The target is ribosomal protein S18-alanine N-acetyltransferase from Actinomycetota.

Target sequence: MVEPLRRRHLAGIMPIEQASYPKPWSLNVFQSEIEMMRRGDRTYLVARVGTQVIGYAGVMYAGDDAHVTNIAVASGHQRRGVATRLLAELAWSAIRHGSTGLTLEVRVSNAGAQALYRDFGFTEAGRRKNYYENVEDAIVMWCRDILEPTYKARLRELCPEAAE

Starting minibinder sequence: MEEKMRETLDRVKELLDKGEKPLPEMKKLAKKFGIPASEFANFVVKSKPLRENKEEYLAVAPDALRYLG

This is the structural model for those sequences.
């Protein structure tokens, strides 16, 4: 199940965040980001099985663009379409918000994430030398024209269960 | 608080325009001024100059969330 991030999910999110990122967000940041969601400046989503949080993702809205901030899946639930579902739901949320593009940064070593983003129509737009921990380059990727019918058809094909 | 966020962002922009990494100074100024991470990230993504500057500036808001909070 995918639903908006709420304070009650934070206890389940923190272990996933800490396992997924060398410099994880603090609990205080997540709490403040919930307030930014209430103001309309973010969308954060949680994937769960029963009461268990198994993944989460979010975007920051910047004019006509949406910046993916994070997308993480619990290690025991990877490669089961959870990330695909979360990204599809985020893309539909950005479309409903009126965003015309999505952007993100991804480690050059993260071939799996890069492949997922290419499936969603992201393309490399640049690189940032030593962005991650001053030792690893980031790839900057963009997905443009997300309001176009052809992009919406791509989303439906990638994840027909995502809510439009 | 907006004056403090603008001063911090202007300093970040200055460093980026010189090809320097802004994170150490951004952390210093945010601590000095008591700038909340989420408010600064929001201030950054709504700033016209940073929206007009490509890849170098895209990381500033994510870095604020990761390193200032």
């Amino acid at each position: 199940m995918v639903e908006p991030l709420r304070r009650r999910h934070l206890a389940g999110i923190m272990p996933i965040e800490q396992a997924s990122y060398p410099k994880p967000w603090s609990l205080n940041v997540f709490q403040s980001e919930i307030e930014m969601m209430r103001r309309g400046d973010r969308t954060y989503l949680v994937a769960r099985v029963g009461t268990q949080v198994i993944g989460y993702a979010g975007v920051m809205y910047a004019g006509d663009d949406a910046h993916v901030t994070n997308i993480a899946v619990a290690s025991g639930h990877q490669r089961r379409g959870v990330a695909t579902r979360l990204l599809a739901e985020l893309a539909w949320s950005a479309i409903r918000h009126g965003s015309t593009g999505l952007t993100l940064e991804v480690r050059v070593s993260n071939a799996g994430a890069q492949a997922l983003y290419r499936d969603f129509g992201f393309t490399e737009a640049g690189r940032r030398k030593n962005y991650y921990e001053n030792v690893e380059d980031a790839i900057v990727m963009w997905c443009r024209d997300i309001l176009e019918p052809t992009y919406k058809a791509r989303l439906r094909e990638l994840c027909p269960e995502a809510a439009e | 608080m907006e004056e403090k966020m603008r001063e911090t962002l202007d300093r970040v922009k200055e460093l980026l325009d010189k090809g320097e990494k802004p994170l150490p100074e951004m952390k210093k100024l945010a601590k000095k001024f008591g700038i909340p991470a989420s408010e600064f990230a929001n201030f950054v993504v709504k700033s016209k100059p940073l929206r007009e500057n490509k890849e170098e500036y895209l990381a500033v808001a994510p870095d604020a969330l990761r390193y200032l909070g």

All structures and binding effects described here come from computation, not measurement.

Problem: Do tryptophan in place of Ala41 and valine in place of Leu58 improve predicted affinity over the starting binder, our first baseline?

Solution: No, predicted affinity is far poorer. Ala41 in helix 3 only grazes target Arg42 and Met60, while Leu58 in helix 5 rests on target Trp142. The edited binder cannot be placed reliably. Crowding at 41 or lost reach at 58 could be responsible.

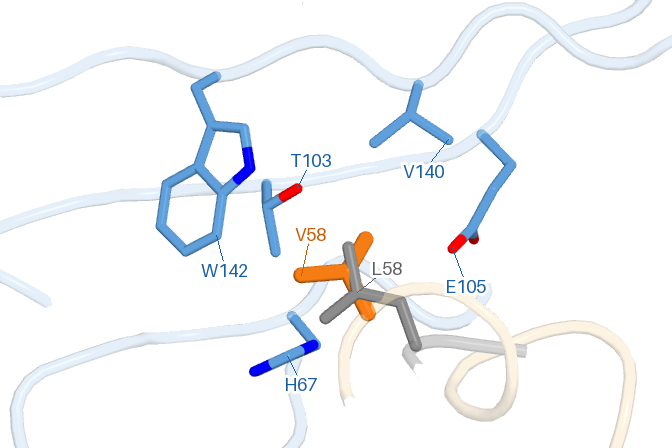
Valine (orange) in place of Leu58 (gray), with target residues including His67, Thr103 and Trp142 in blue. Dashes in these pictures mark polar contacts in a single prediction; a bond that most other predictions lack is treated as absent in the text.

Problem: What does tyrosine in place of binder Arg66 do to predicted target engagement?

Solution: Engagement is probably much weaker. Arg66 in helix 5 lies against target Lys23 and hydrogen bonds to its backbone. With tyrosine, no dependable complex emerges, perhaps because a rigid ring cannot reproduce arginine's flexible reach.

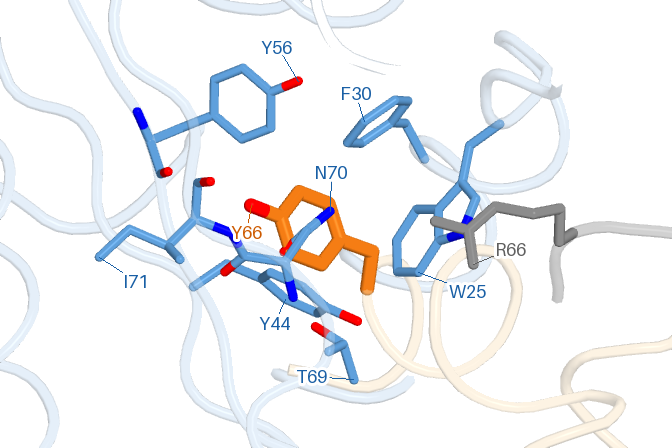
Tyrosine in place of Arg66, overlaid on the baseline pose near target Trp25, Thr69 and Asn70.

Problem: Are tryptophan in place of binder Glu56 and phenylalanine in place of Leu65 expected to enhance or reduce affinity?

Solution: They are expected to reduce it sharply. In helix 5, the Glu56 backbone hydrogen bonds to target Arg128, and Leu65 nestles among target Trp25, Val29, Glu33 and Met60. This design has no convincing bound arrangement. Phenylalanine may overfill leucine's niche, but either edit could be at fault.

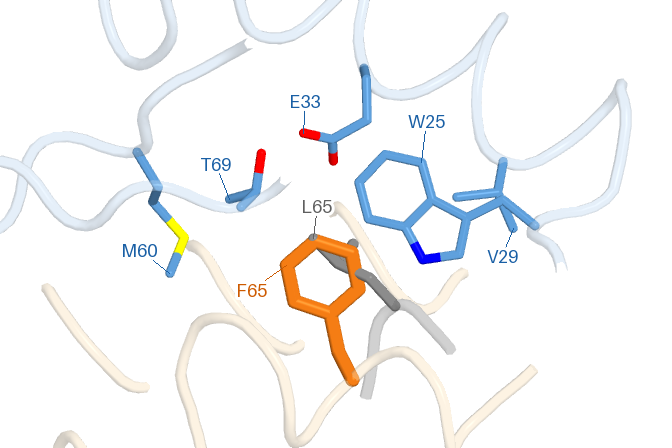
Phenylalanine in place of Leu65, beside target Trp25, Val29, Glu33 and Met60.

Problem: Is modelled binding gained or reduced with valine in place of binder Ala61?

Solution: It is reduced in the model. Both residues touch target Met60 from helix 5, but with valine, neighboring Leu58, Ala59 and Pro62 lose their respective contacts with target Trp142, Tyr131 and Met60. The branched side chain may prop the helix away from the surface.

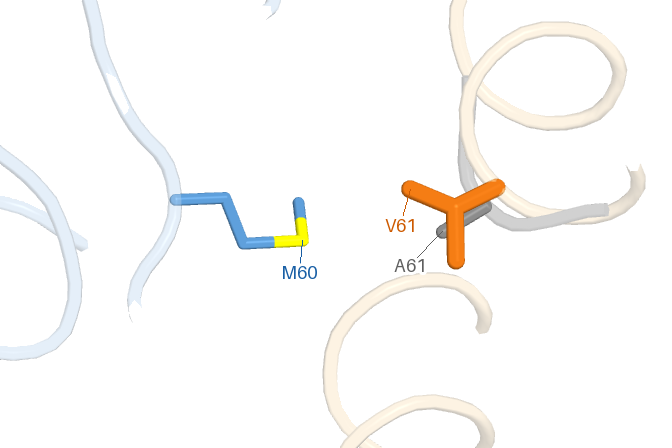
Valine in place of Ala61, next to target Met60.

Problem: Is a binder with threonine in place of Lys21 and leucine in place of Arg51 predicted to be better, worse or tied?

Solution: It is roughly tied, so the baseline stays. Loop residue Lys21 skims target Asn130 and Asn134, and Arg51 in helix 4 skims target Ala62 and Gly63. Neither replacement makes a lasting contact, so little appears to change at the interface.

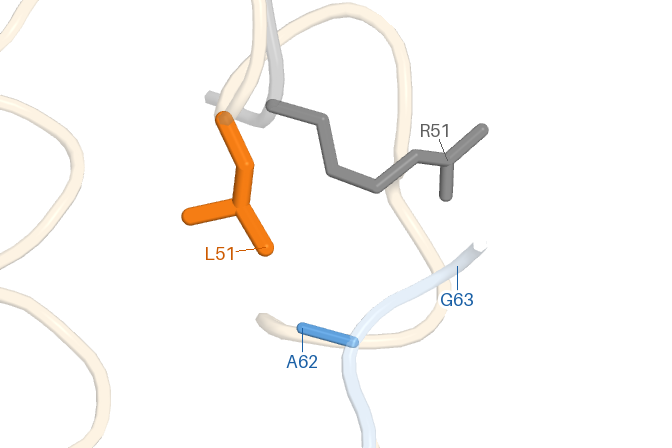
Leucine in place of Arg51, with target Ala62 and Gly63.

Problem: Do glutamine in place of Glu56 and isoleucine in place of Leu58 give the binder better predicted affinity than the baseline has?

Solution: Yes, predicted affinity is better, and both edits enter the baseline. Position 56 trades its backbone hydrogen bond to target Arg128 for a glancing contact. Ile58 keeps leucine's contact with target Trp142 and adds Thr103. Isoleucine's shape may fit this strand surface better, though neither edit can be credited alone.

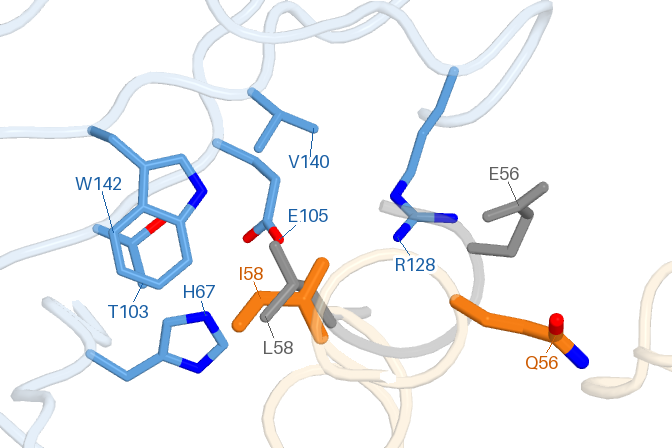
Isoleucine in place of Leu58 and glutamine in place of Glu56, near target Thr103, Arg128 and Trp142.

Problem: What consequence for engagement would you predict from histidine in place of binder Arg66?

Solution: Much weaker engagement is predicted. In this baseline, Arg66 stretches along target Tyr21, Lys23 and Trp25 and hydrogen bonds to the Lys23 backbone. The histidine design finds no reliable placement, suggesting that a shorter, mostly neutral side chain cannot span this target loop.

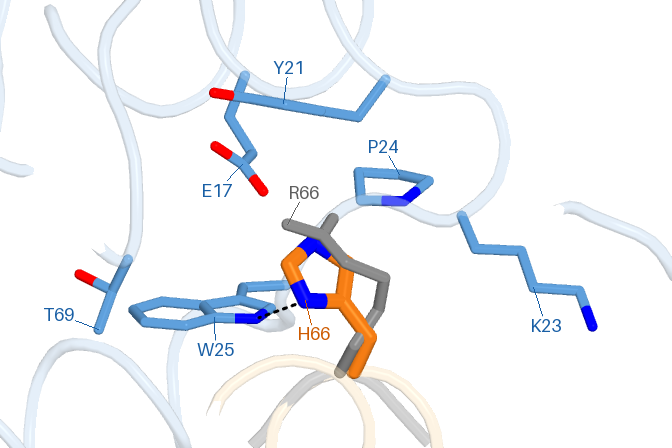
Histidine in place of Arg66, with target Glu17, Tyr21, Lys23 and Trp25.

Problem: Should we expect threonine in place of binder Lys21, on its own, to enhance or reduce affinity?

Solution: It is expected to reduce affinity greatly. Lys21 only brushes target Lys129 and Asn130, yet with threonine the whole complex becomes uncertain. The contacts do not explain this, especially as the same edit was tolerated alongside Leu51 in the earlier baseline.

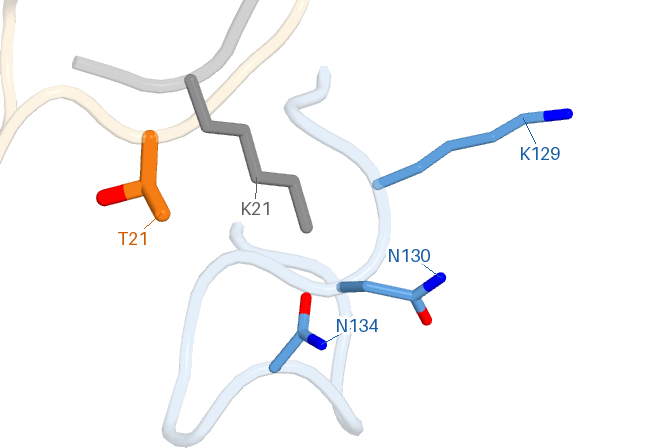
Threonine in place of Lys21, near target Lys129, Asn130 and Asn134.

Problem: With arginine in place of binder Lys46 and serine in place of Ile58, is computed binding gained or reduced?

Solution: Computed binding is heavily reduced. Lys46 in helix 3 forms a salt bridge with target Asp41, and Ile58 covers target Thr103 and Trp142. No trustworthy pose remains. Arginine preserves the charge while serine gives up nonpolar surface, making serine the likelier, though unproven, cause.

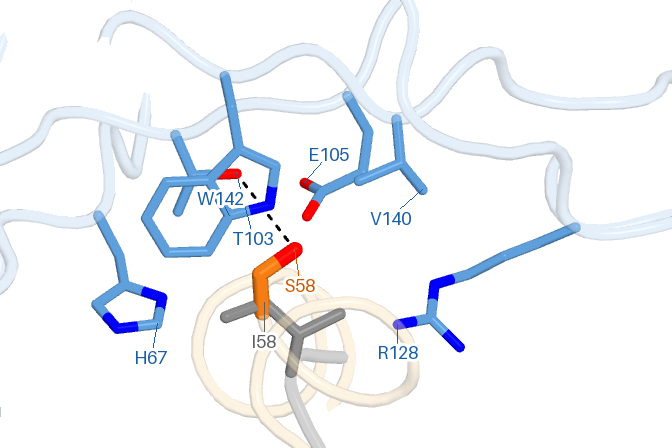
Serine in place of Ile58, with target His67, Thr103 and Trp142.

Problem: Which prediction fits glutamine in place of binder Arg66: better, worse or tie?

Solution: Worse, by a wide margin. Arginine's hold on target Tyr21, Lys23 and Trp25 gives way to an unsettled complex. Glutamine, like tyrosine and histidine, can donate hydrogen bonds, so the site seems to need arginine's length, charge or flat guanidinium group as well.

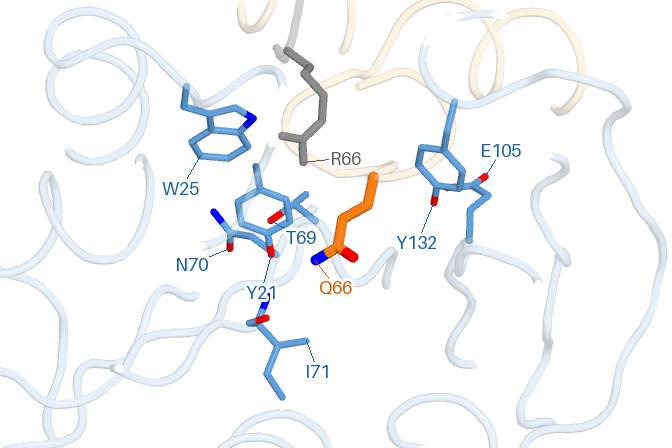
Glutamine in place of Arg66, overlaid on the baseline pose near target Tyr21, Trp25 and Thr69.

Problem: Does glutamate in place of binder Leu65 improve on the baseline's predicted affinity?

Solution: No, predicted affinity is far poorer. Leu65 fills the largely nonpolar niche formed by target Trp25, Val29, Glu33 and Met60, whereas the glutamate design does not dock convincingly. Burying a negative charge is probably costly here, particularly beside target Glu33.

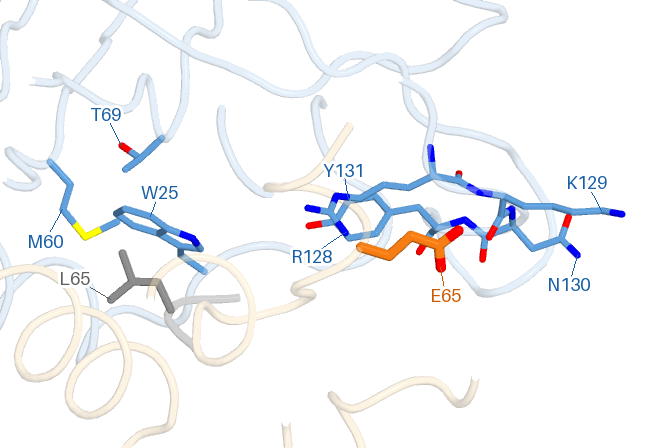
Glutamate in place of Leu65, overlaid on the baseline pose with target Trp25, Met60 and Thr69.

Problem: How is engagement predicted to respond to phenylalanine in place of binder Pro62?

Solution: It is probably stronger, and Phe62 joins the baseline. Proline in helix 5 touches target Met60 and His67, while phenylalanine reaches across His67, Thr69, Glu105 and Tyr131. Binder Lys54 and Glu55 also gain contacts with target Asp65 and Trp142, respectively. The broader coverage seems to outweigh losses elsewhere, including Arg66's hydrogen bond to target Lys23.

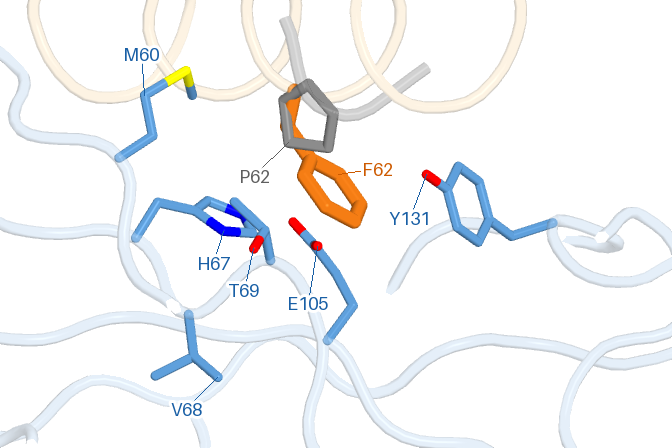
Phenylalanine in place of Pro62, among target His67, Thr69, Glu105 and Tyr131.

Problem: Is arginine in place of binder Ala61 expected to be affinity-enhancing or affinity-reducing?

Solution: It is expected to be strongly reducing. Arginine keeps alanine's contact with target Met60 and adds a hydrogen bond to His67. However, binder Asn42 stops packing against target Met36 and Asp41, and binder Lys54 leaves target Asp65 and sits near the like-charged Arg144. Accommodating arginine apparently disturbs the wider interface.

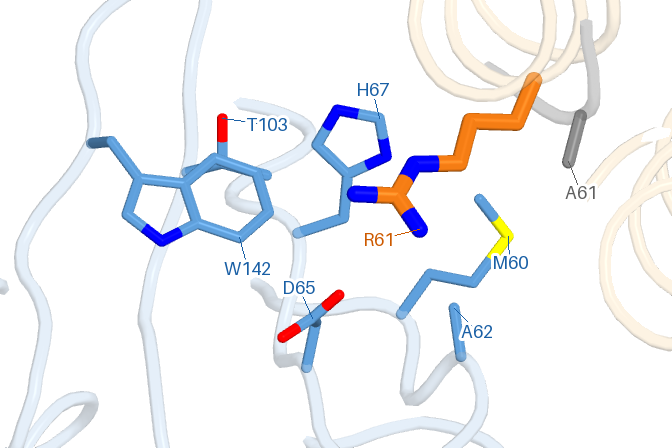
Arginine in place of Ala61, near target Met60, Asp65 and His67.

Problem: Is predicted binding gained or reduced with arginine in place of binder Ser38?

Solution: A large reduction is predicted. Ser38 in helix 3 sits against target Ser32 and Met36 and hydrogen bonds to Glu33. Arginine retains only the Met36 contact, and binder Glu39 loses its salt bridge to target Arg39. Despite gains elsewhere, a long side chain seems ill suited to this close approach between helices.

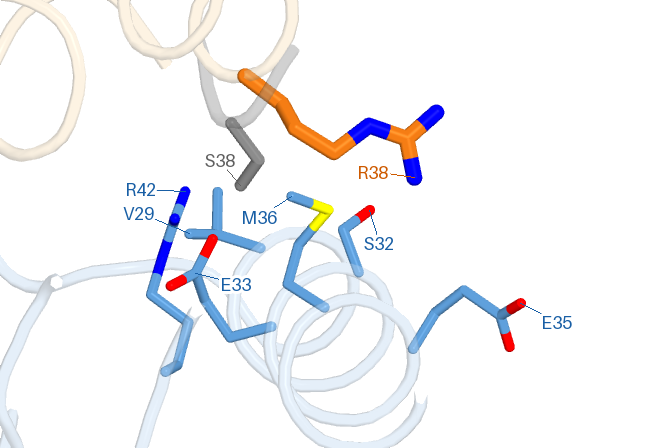
Arginine in place of Ser38, facing target Ser32, Glu33 and Met36.

Problem: Would you tag the prediction for tryptophan in place of binder Ala61 as better, worse or tie?

Solution: Far worse. Tryptophan extends beyond target Met60 to His67 and Thr69, but binder Lys54 and Ile58 lose their respective contacts with target Asp65 and Ala62. Valine, arginine and tryptophan all cost contacts elsewhere, which suggests that position 61 must stay small for the helix to seat.

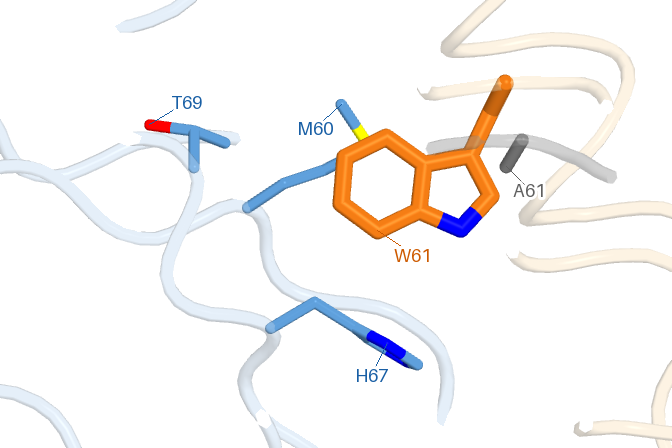
Tryptophan in place of Ala61, beside target Met60, His67 and Thr69.

Problem: Does arginine in place of Leu65 give the binder better computed affinity?

Solution: No, computed affinity is much poorer. Leu65 now contacts target Trp25, Glu33 and Thr69. Arginine touches Trp25, Met60 and Thr69, and its backbone hydrogen bonds to Trp25, but binder Ser38 and Lys54 lose packing contacts. Since both charges fare badly, this niche appears to prefer a nonpolar occupant.

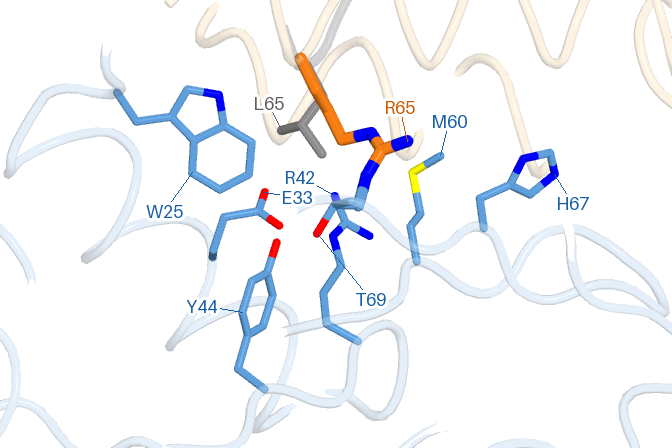
Arginine in place of Leu65, among target Trp25, Glu33, Met60 and Thr69.

Problem: What is the predicted effect on engagement of isoleucine in place of binder Tyr67?

Solution: There is probably no real change, and the baseline keeps tyrosine. Tyr67 in helix 5 leans on target Lys23 and Tyr131, while isoleucine touches only Tyr131. The aromatic ring and its extra contact therefore seem dispensable.

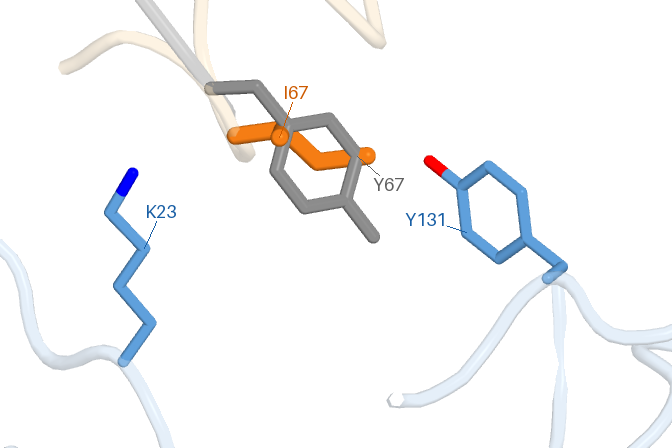
Isoleucine in place of Tyr67, with target Lys23 and Tyr131.

Problem: Is phenylalanine in place of binder Leu50 expected to enhance or reduce affinity?

Solution: It is expected to enhance affinity, and Phe50 is carried forward. Leu50 in helix 4 scarcely reaches target Ala62 and Gly63, whereas phenylalanine settles onto both. These small residues plausibly leave a flat surface for the ring. Elsewhere, binder Lys21 and Ser38 gain hydrogen bonds to the target, while Asn42 and Val45 lose some packing.

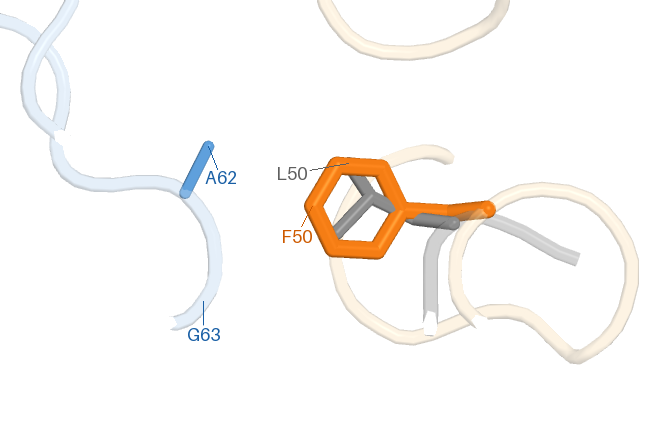
Phenylalanine in place of Leu50, beside target Ala62 and Gly63.

Problem: Does modelled binding rise or fall with valine in place of binder Ile58?

Solution: Modelled binding falls, so isoleucine stays. Ile58 now spans target Ala62 and His67, but valine, one carbon smaller, reaches only His67. The hydrogen bonds just gained by binder Lys21 and Ser38 also disappear, although other contacts form. The position seems to need isoleucine's extra reach.

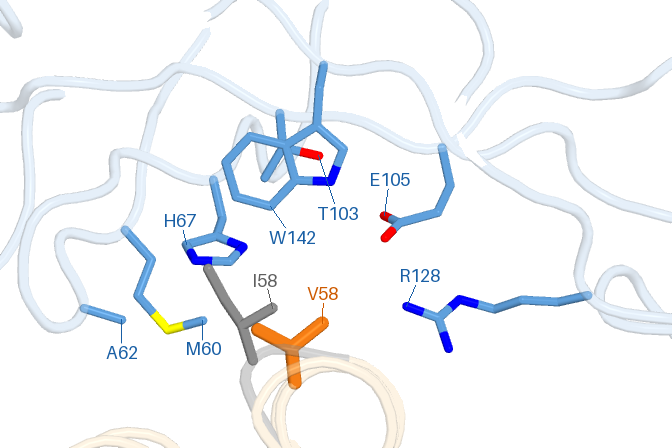
Valine in place of Ile58, near target Ala62, His67 and Trp142.

The best design overall carries Phe50, Gln56, Ile58 and Phe62. It is predicted to bind far better than the starting binder, with a confidently modelled interface.

Final sequence: MEEKMRETLDRVKELLDKGEKPLPEMKKLAKKFGIPASEFANFVVKSKPFRENKEQYIAVAFDALRYLG

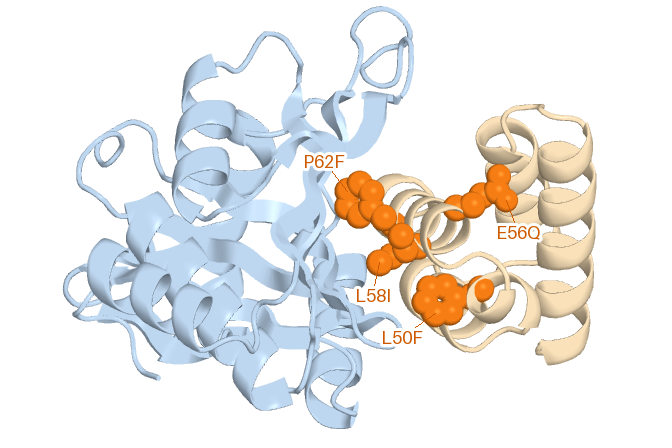
The final complex, with the target in pale blue, the binder in pale orange and the side chains that differ from the start as orange spheres.

Against this target, the predictions favor nonpolar coverage of the strands and their adjoining loop. That means an aromatic ring at binder position 62 over target His67, Thr69 and Glu105, another at 50 over target Ala62 and Gly63, and isoleucine at 58. They also favor leucine at 65 against target Trp25 and Met60, and arginine at 66, which in the final model lies along target Tyr21 and Trp25 and forms a salt bridge with Glu17.

Small residues are preferred where the chains come close: alanine at 61 against target Met60, and serine at 38 beside target Glu33. Around these, the final model pairs binder Glu39, Lys46, Lys54, Glu55 and Asp63 with target Arg39, Asp41, Asp65, Arg144 and Arg128, respectively, though no design tests these salt bridges individually. Binder position 67 accepts either tyrosine or isoleucine.

The predictions argue against added bulk at 38 or 61, charge at 65, a smaller side chain at 58 and replacing Arg66, and they suggest caution even with the lightly engaged Lys21.